The target is the HicB-like antitoxin of toxin-antitoxin system domain-containing protein from the Terrabacteria group.

Target sequence: MMKWRVVLEADAETGDWSVWCPELPGCVSAGETEEEALENIREAIALYLEPDPIELKSGAILREVSVG

Starting minibinder: NNEEEEILEKEIKILEKMKREVFKAAQKTTKKYKKEIRKLKDDPDSSPEELREKRRAFRESPSFFNPILFILLMLLQFVRSLLARVQ

Predicted starting complex, target first:
């Protein structure tokens, strides 16, 4: 299971939470509670990373690599 | 002095509100695309190309939000530094 680091910021005046994933630029979200903001950024990250099908032309091969 | 400090504090509050609105808009955009992608996945008449295009549109949505956030964060840093010098 891959984990992603997120940063949260609460606004004391409104009670709203902002959240973003620094390693995925532009992947940001919000919520009315910390838990809601976490769930919303989780959804954004998952949607951002969802793979598209790959169609291979004749002679092409598909391989997977692990990084780290 | 007190007047300048009050003006800068008011500007910070306005900029912080604008930043929050961008984060809320991005969350709503995620919800919109999640629903549209789910609908395409559940629709037997939809094409794989429609699904790919919708996912691509979502992944490209940061090119709209990032410049706005960059400008707002730069302005906040600048105004906050001015306030610190007045205080």
């Amino acid at each position: 299971m891959m984990k992603w680091r997120v940063v949260l910021e609460a606004d004391a005046e409104t009670g709203d939470w902002s959240v973003w994933c620094p390693e995925l630029p532009g992947c940001v979200s919000a919520g009315e509670t910390e838990e809601e903001a976490l769930e919303n950024i989780r959804e954004a990250i998952a949607l951002y990373l969802e793979p598209d099908p790959i169609e291979l032309k004749s002679g092409a091969i598909l391989r997977e690599v692990s990084v780290g | 002095n007190n007047e300048e400090e009050e003006i800068l504090e008011k500007e910070i509050k306005i900029l912080e509100k604008m930043k929050r609105e961008v984060f809320k808009a991005a969350q709503k955009t995620t919800k919109k695309y999640k629903k549209e992608i789910r609908k395409l996945k559940d629709d037997p008449d939809s094409s794989p190309e429609e699904l790919r295009e919708k996912r691509r549109a979502f992944r490209e949505s940061p090119s709209f939000f990032n410049p706005i956030l960059f400008i707002l964060l730069m302005l906040l840093q600048f105004v906050r530094s001015l306030l610190a010098r007045v205080q």

Every structure and binding outcome here is a computational prediction, and none has been measured in an assay.

## Positions 23 and 62

Where does a mutant with Phe23→Asn and Pro62→Val stand against the starting binder, our first baseline? Far behind in predicted binding.

The binder's Phe23 lies against the target's strand residues Ser18, Val19, Trp20, Val28 and Ser29, while Pro62 rests on target Gly26. The mutant has no reliable bound position. Polar asparagine may suit that partly greasy patch poorly, but either change could be responsible.

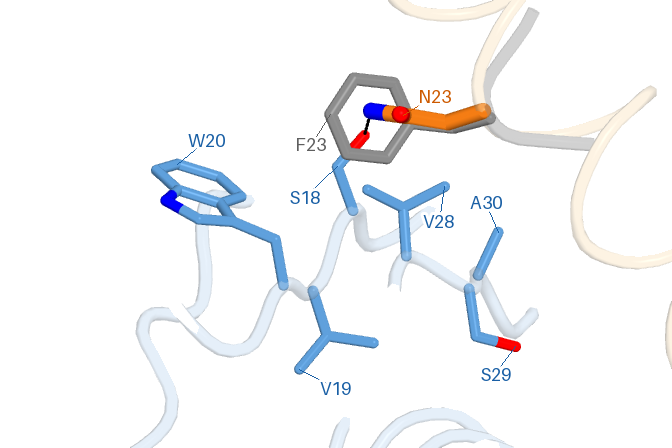
Phe23→Asn, with the old side chain in gray, the new one in orange, and target residues including Ser18, Trp20 and Val28 in blue. The close-ups each come from a single predicted structure, whose polar contacts are dashed; only those that persist from model to model count as bonds in the text.

## Positions 23, 31 and 34

What happens when the binder carries Phe23→Met, Lys31→Glu and Lys34→Glu? Predicted binding deteriorates sharply.

Both lysines form salt bridges with Glu43 on the target's helix. Glutamates would turn that attraction into repulsion, which may explain why no convincing complex emerges, though the ring at 23 is gone too.

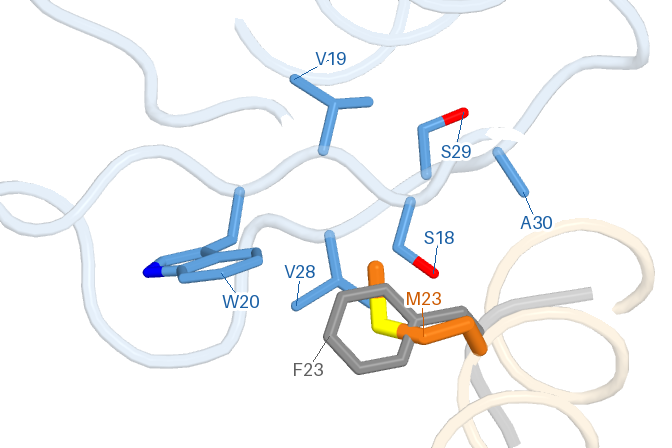
Phe23→Met beside target Ser18, Val19, Trp20 and Val28.

## Positions 26 and 37

What affinity change is expected from Ala26→Val and Ile37→Trp? A decrease.

Ala26 sits against target Val28, and Ile37 against target Leu47. In the mutant, valine meets target Ser29 instead, and tryptophan finds no lasting partner. The binder shifts, perhaps to accommodate the added bulk. It picks up contacts elsewhere, but Phe23 loses target Val19 and Val28.

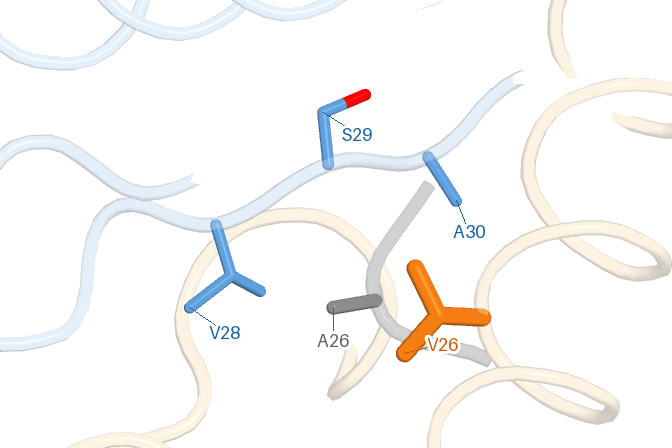
Ala26→Val near target Val28, Ser29 and Ala30.

## Positions 20, 23 and 41

If we introduce Arg20→Leu, Phe23→Ala and Lys41→Arg, does binding go down? No, it is predicted to hold about steady, and the baseline stays.

Leu20 trades a salt bridge with target Asp11 for packing against Asp11 and Asp16. Ala23 reaches only target Ser18, and Arg41 drops lysine's bridge to target Glu50. New contacts, such as binder Asn66 with target Pro25, may compensate. In this combination, at least, the ring at 23 is dispensable.

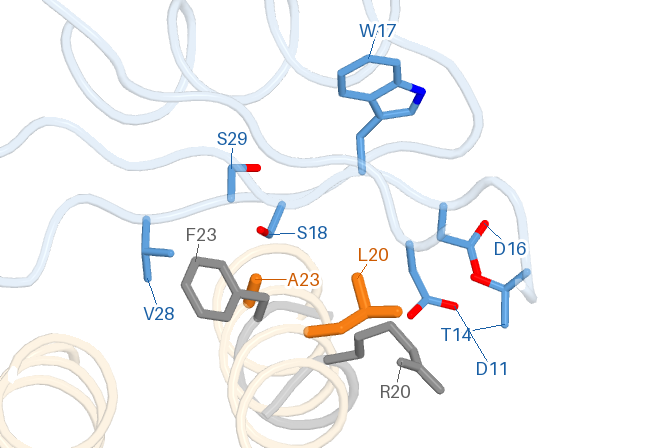
Phe23→Ala and Arg20→Leu with target Asp11, Asp16, Ser18 and Val28.

## Positions 27 and 62

Are Gln27→His and Pro62→Gln likely to strengthen binding? No, the prediction is roughly neutral, so the pair is not kept.

His27 preserves the packing against target Ser29 and Asn40 and adds a hydrogen bond to Ser29. Gln62 touches target Gly26, as proline does. Losses elsewhere, including binder Lys31's bridge to target Glu43, may offset the gains.

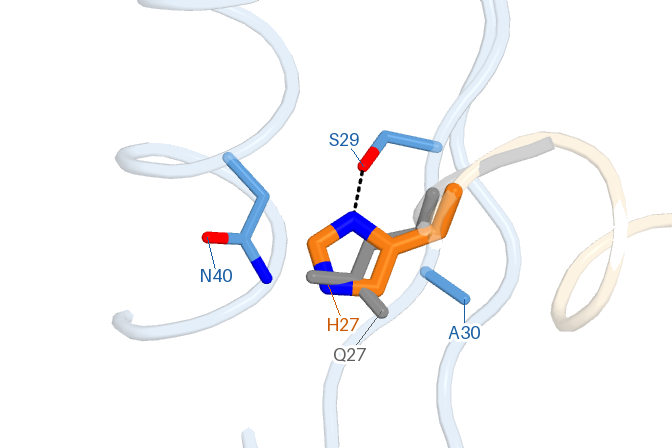
Gln27→His beside target Ser29, Ala30 and Asn40.

## Positions 34 and 52

Could Lys34→Tyr and Arg52→His cost the binder some grip? Yes, the modelled grip loosens greatly.

In the baseline, Lys34 pairs with target Glu43 and Arg52 leans on target Asp52. The mutant cannot be placed with confidence. Removing positive charge near these acidic residues is a plausible cause.

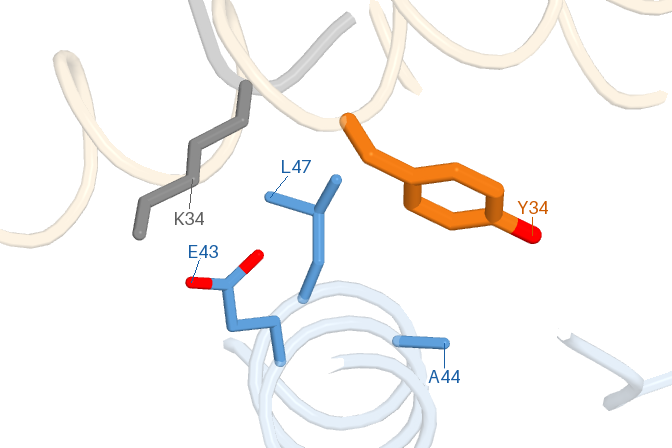
Lys34→Tyr, overlaid on the baseline's pose, near target Glu43, Ala44 and Leu47.

## Positions 41 and 55

Where do Lys41→Val and Arg55→Lys leave the binder? Behind the baseline in predicted binding.

Val41 gives up the salt bridge to target Glu50. Arg55 bridges both Glu50 and Asp52 in that target loop, whereas lysine holds only Glu50. Binder Ile37 also leaves target Leu47, so the cost may combine lost charge pairing with lost packing.

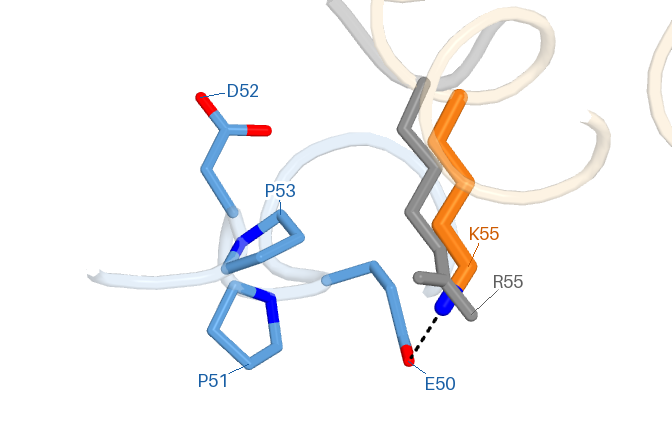
Arg55→Lys along the target loop from Glu50 to Pro53.

## Positions 23 and 58

What happens to binding with Phe23→Leu and Phe58→Ile? It is predicted to deteriorate.

Leu23 keeps target Ser18 and gains Ala30 but leaves the rest of the strand patch. Phe58 nestles against target Leu47 and Tyr48, while isoleucine only grazes Leu47. The binder shifts, suggesting that these branched side chains together seat it less well than the flat rings.

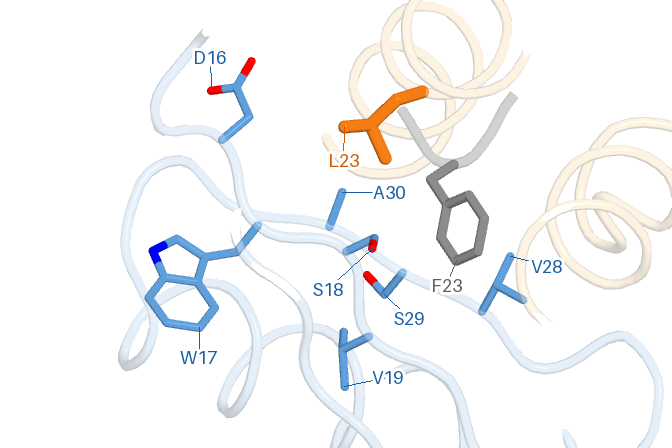
Phe23→Leu among target Ser18, Val19, Val28 and Ala30.

## Positions 23 and 52

What is the expected affinity change for Phe23→Met with Arg52→Phe? A large decrease.

The changes replace the ring on the target's strands and the positive charge beside target Asp52. No dependable complex is predicted, so there are no new contacts to show which matters more.

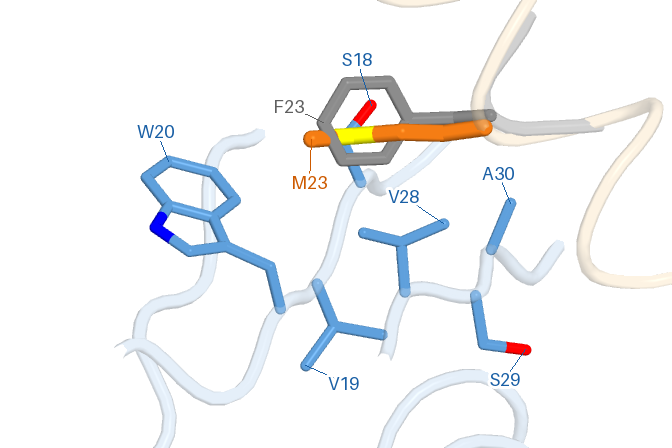
Phe23→Met facing target Ser18, Trp20, Val28 and Ser29.

## Positions 55 and 62

If we introduce Arg55→Leu and Pro62→Gln, does binding go down? No, predicted binding goes up, and this mutant becomes the baseline.

Leu55 still lies against target Glu50, without arginine's salt bridges to Glu50 and Asp52. Gln62 only brushes target residues Gly26 to Val28, while binder Asn66 gains contact with Gly26. Gln62 has already appeared in a neutral pair, which hints at leucine as the helpful change without isolating it. The contacts offer no clear reason for the gain.

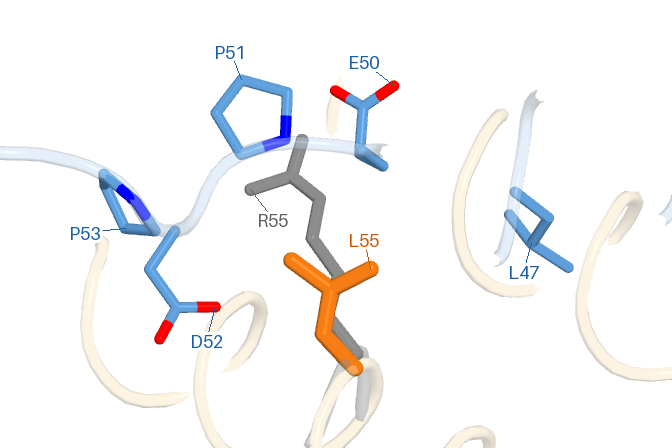
Arg55→Leu near target Leu47, Glu50 and Asp52.

## Positions 23 and 52 again

Are Phe23→Trp and Arg52→Gln likely to strengthen binding? No, they are predicted to weaken it greatly.

Trp23 keeps most of phenylalanine's partners and hydrogen-bonds to the backbone of target Val19. Arg52 rests on target Pro53 in this baseline, and glutamine hardly reaches it. Binder Ile37 also loses target Leu47. These modest differences do not readily explain so large a drop.

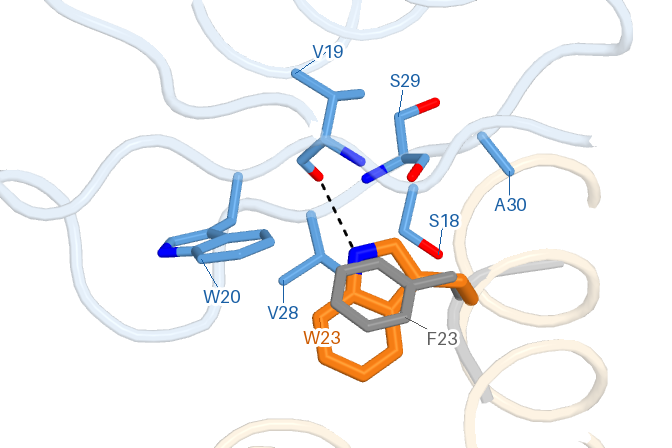
Phe23→Trp with target Ser18, Val19, Trp20 and Val28.

## Positions 26 and 58

Could Ala26→Gly and Phe58→Tyr cost the binder some grip? No, the computed grip tightens, and both changes join the baseline.

Tyr58 keeps a ring against target Leu47 and Tyr48 and adds a hydrogen bond to the backbone of target Ala44. Gly26 retains only slight contact with target Val28. The added hydroxyl, the reduced bulk or both may help the binder settle.

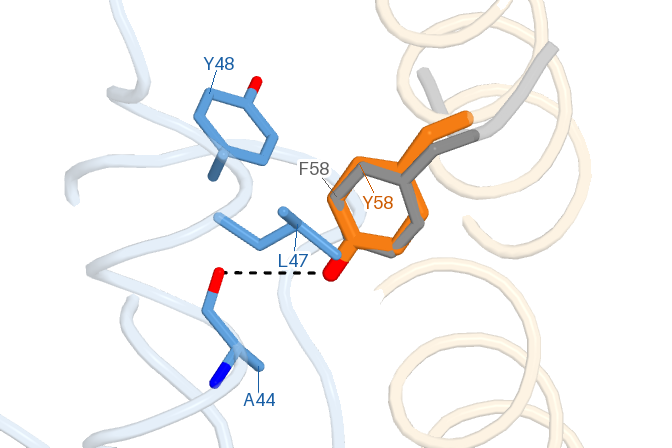
Phe58→Tyr beside target Ala44, Leu47 and Tyr48.

## Positions 19, 27 and 48

What affinity change should we expect from Lys19→Arg, Gln27→His and Pro48→Asp? A predicted increase, so all three are carried forward.

Arg19 maintains the salt bridge to target Glu9, and His27 again adds a hydrogen bond to target Ser29. Asp48 stays on target Pro53 but lets go of Glu55. The hydrogen bond is a tempting explanation, yet it also appears in the earlier neutral pair, so histidine cannot take the credit alone.

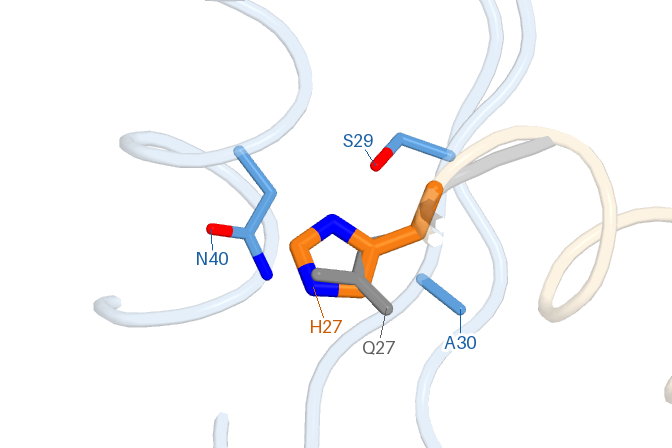
Gln27→His near target Ser29, Ala30 and Asn40.

## Positions 30 and 62

If we add Thr30→Val and Gln62→Ile, does binding drop? No, it is predicted to rise, and the baseline takes both.

The partners stay the same: target Glu43 and Ala44 for position 30, and target Tyr48 for position 62. Valine is threonine's shape with a methyl in place of the hydroxyl, and isoleucine replaces a polar amide with hydrocarbon. Both may be easier to bury against the target's helix.

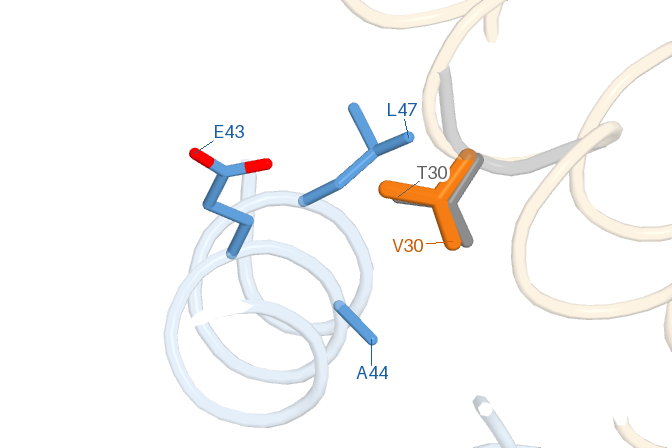
Thr30→Val facing target Glu43, Ala44 and Leu47.

## Positions 27 and 59

Where does a mutant with His27→Glu and Arg59→Phe stand? Far behind the baseline in modelled binding.

His27 hydrogen-bonds to target Ser29, while Arg59 bonds to the backbone of target Glu50 and pairs with Asp52. Phenylalanine's side chain can do neither of arginine's jobs, and glutamate brings negative charge toward an acidic target. Either could explain why the mutant finds no convincing placement.

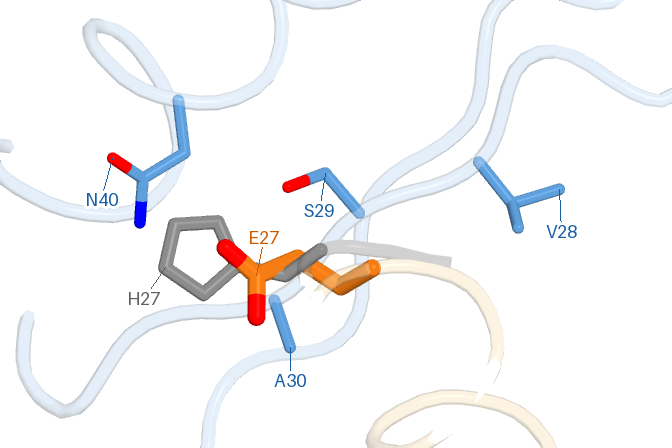
His27→Glu, overlaid on the baseline's pose, near target Ser29 and Asn40.

## Positions 30 and 66

What happens when the binder carries Val30→Arg and Asn66→Trp? Predicted binding falls steeply.

Arg30 keeps valine's partners and adds packing against target Leu47, a salt bridge with Glu43 and a hydrogen bond to the backbone of Asn40. Trp66 extends from target Pro25 to Gly26. The richer contacts do not explain the result, though fitting such large side chains may carry a cost of its own.

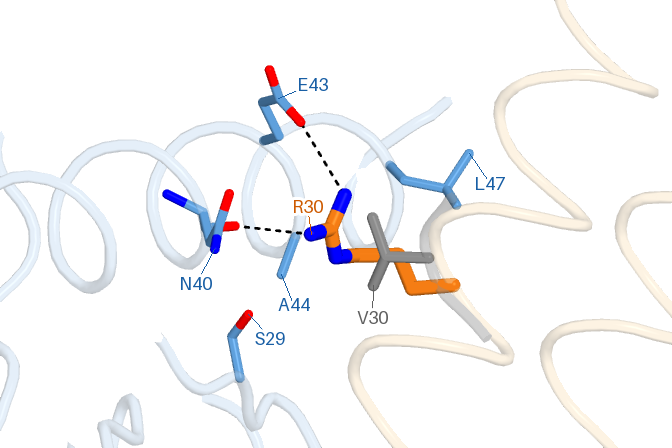
Val30→Arg among target Asn40, Glu43, Ala44 and Leu47.

## Positions 26 and 59

What affinity change is expected for Gly26→Pro with Arg59→Phe? A large decrease.

Binder Gly26 sits in the first helix, just touching target Val28, and proline may distort that helix. Phe59 again removes the arginine that holds target Glu50 and Asp52. No trustworthy complex emerges, and the two effects cannot be separated.

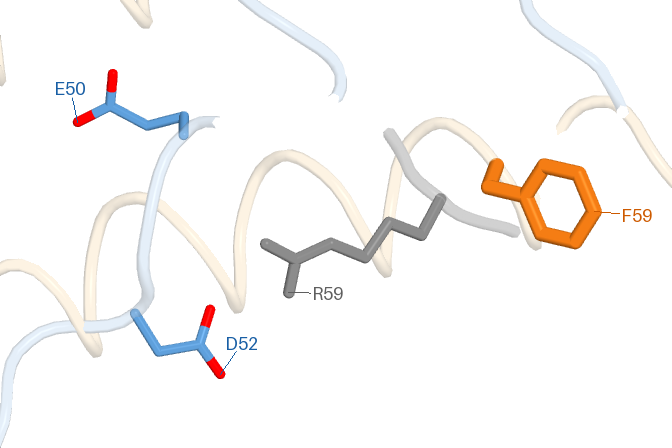
Arg59→Phe, overlaid on the baseline's pose, beside target Glu50 and Asp52.

## Positions 59 and 65

If we introduce Arg59→Ser and Phe65→Leu, does binding go down? Yes, it is predicted to drop.

Ser59 makes no lasting contact, presumably being too short to reach target Glu50 and Asp52. Phe65 presses against target Val28, whereas leucine only skims Val28 and its neighbour Gly26. Both losses may contribute.

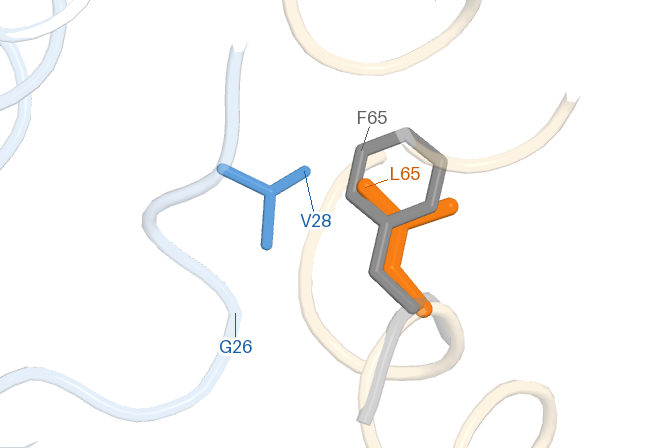
Phe65→Leu near target Gly26 and Val28.

## What the target wants

The best design carries Lys19→Arg, Ala26→Gly, Gln27→His, Thr30→Val, Pro48→Asp, Arg55→Leu, Phe58→Tyr and Pro62→Ile, the last by way of glutamine. Its predicted binding is far better than the starting binder's, and its interface is modelled with confidence.

Final sequence: NNEEEEILEKEIKILEKMRREVFKAGHKTVKKYKKEIRKLKDDPDSSDEELREKLRAYRESISFFNPILFILLMLLQFVRSLLARVQ

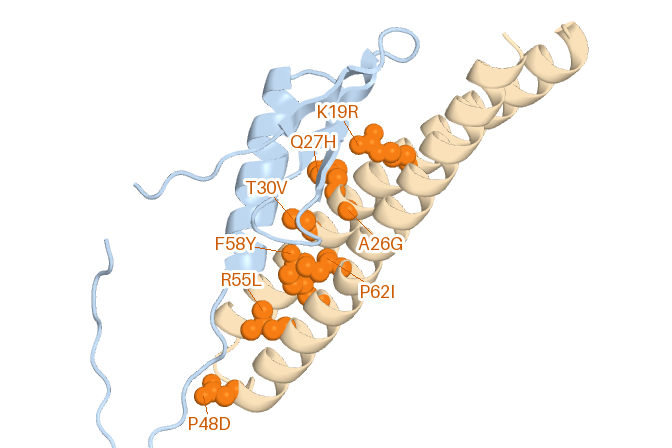
The final complex, with the target in pale blue, the binder in pale orange and side chains that differ from the start as orange spheres.

Against the target's helix, the predictions favor compact nonpolar side chains at binder positions 30 and 62 and an aromatic ring at 58, tyrosine in the best design. Over the strands, they favor Phe23 and Phe65, a very small residue at 26, and His27 bonding to target Ser29. Alanine is tolerated at 23 in one combination, but no mutant replacing that ring comes out ahead.

Around this core, they favor positive charges facing the target's acids: binder Arg19 at Glu9, Lys34 at Glu43 and Arg59 at Asp52. Arg52, resting on target Pro53, also looks worth keeping, since every mutant replacing it falls far behind. Not every salt bridge is needed, as leucine serves well at 55.

The predictions argue against glutamates at binder positions 27, 31 and 34, bulk or proline at 26, large residues at 30 and 66 together, and removing either Arg52 or Arg59. Every change comes paired with at least one other, so each preference for a single position remains an inference.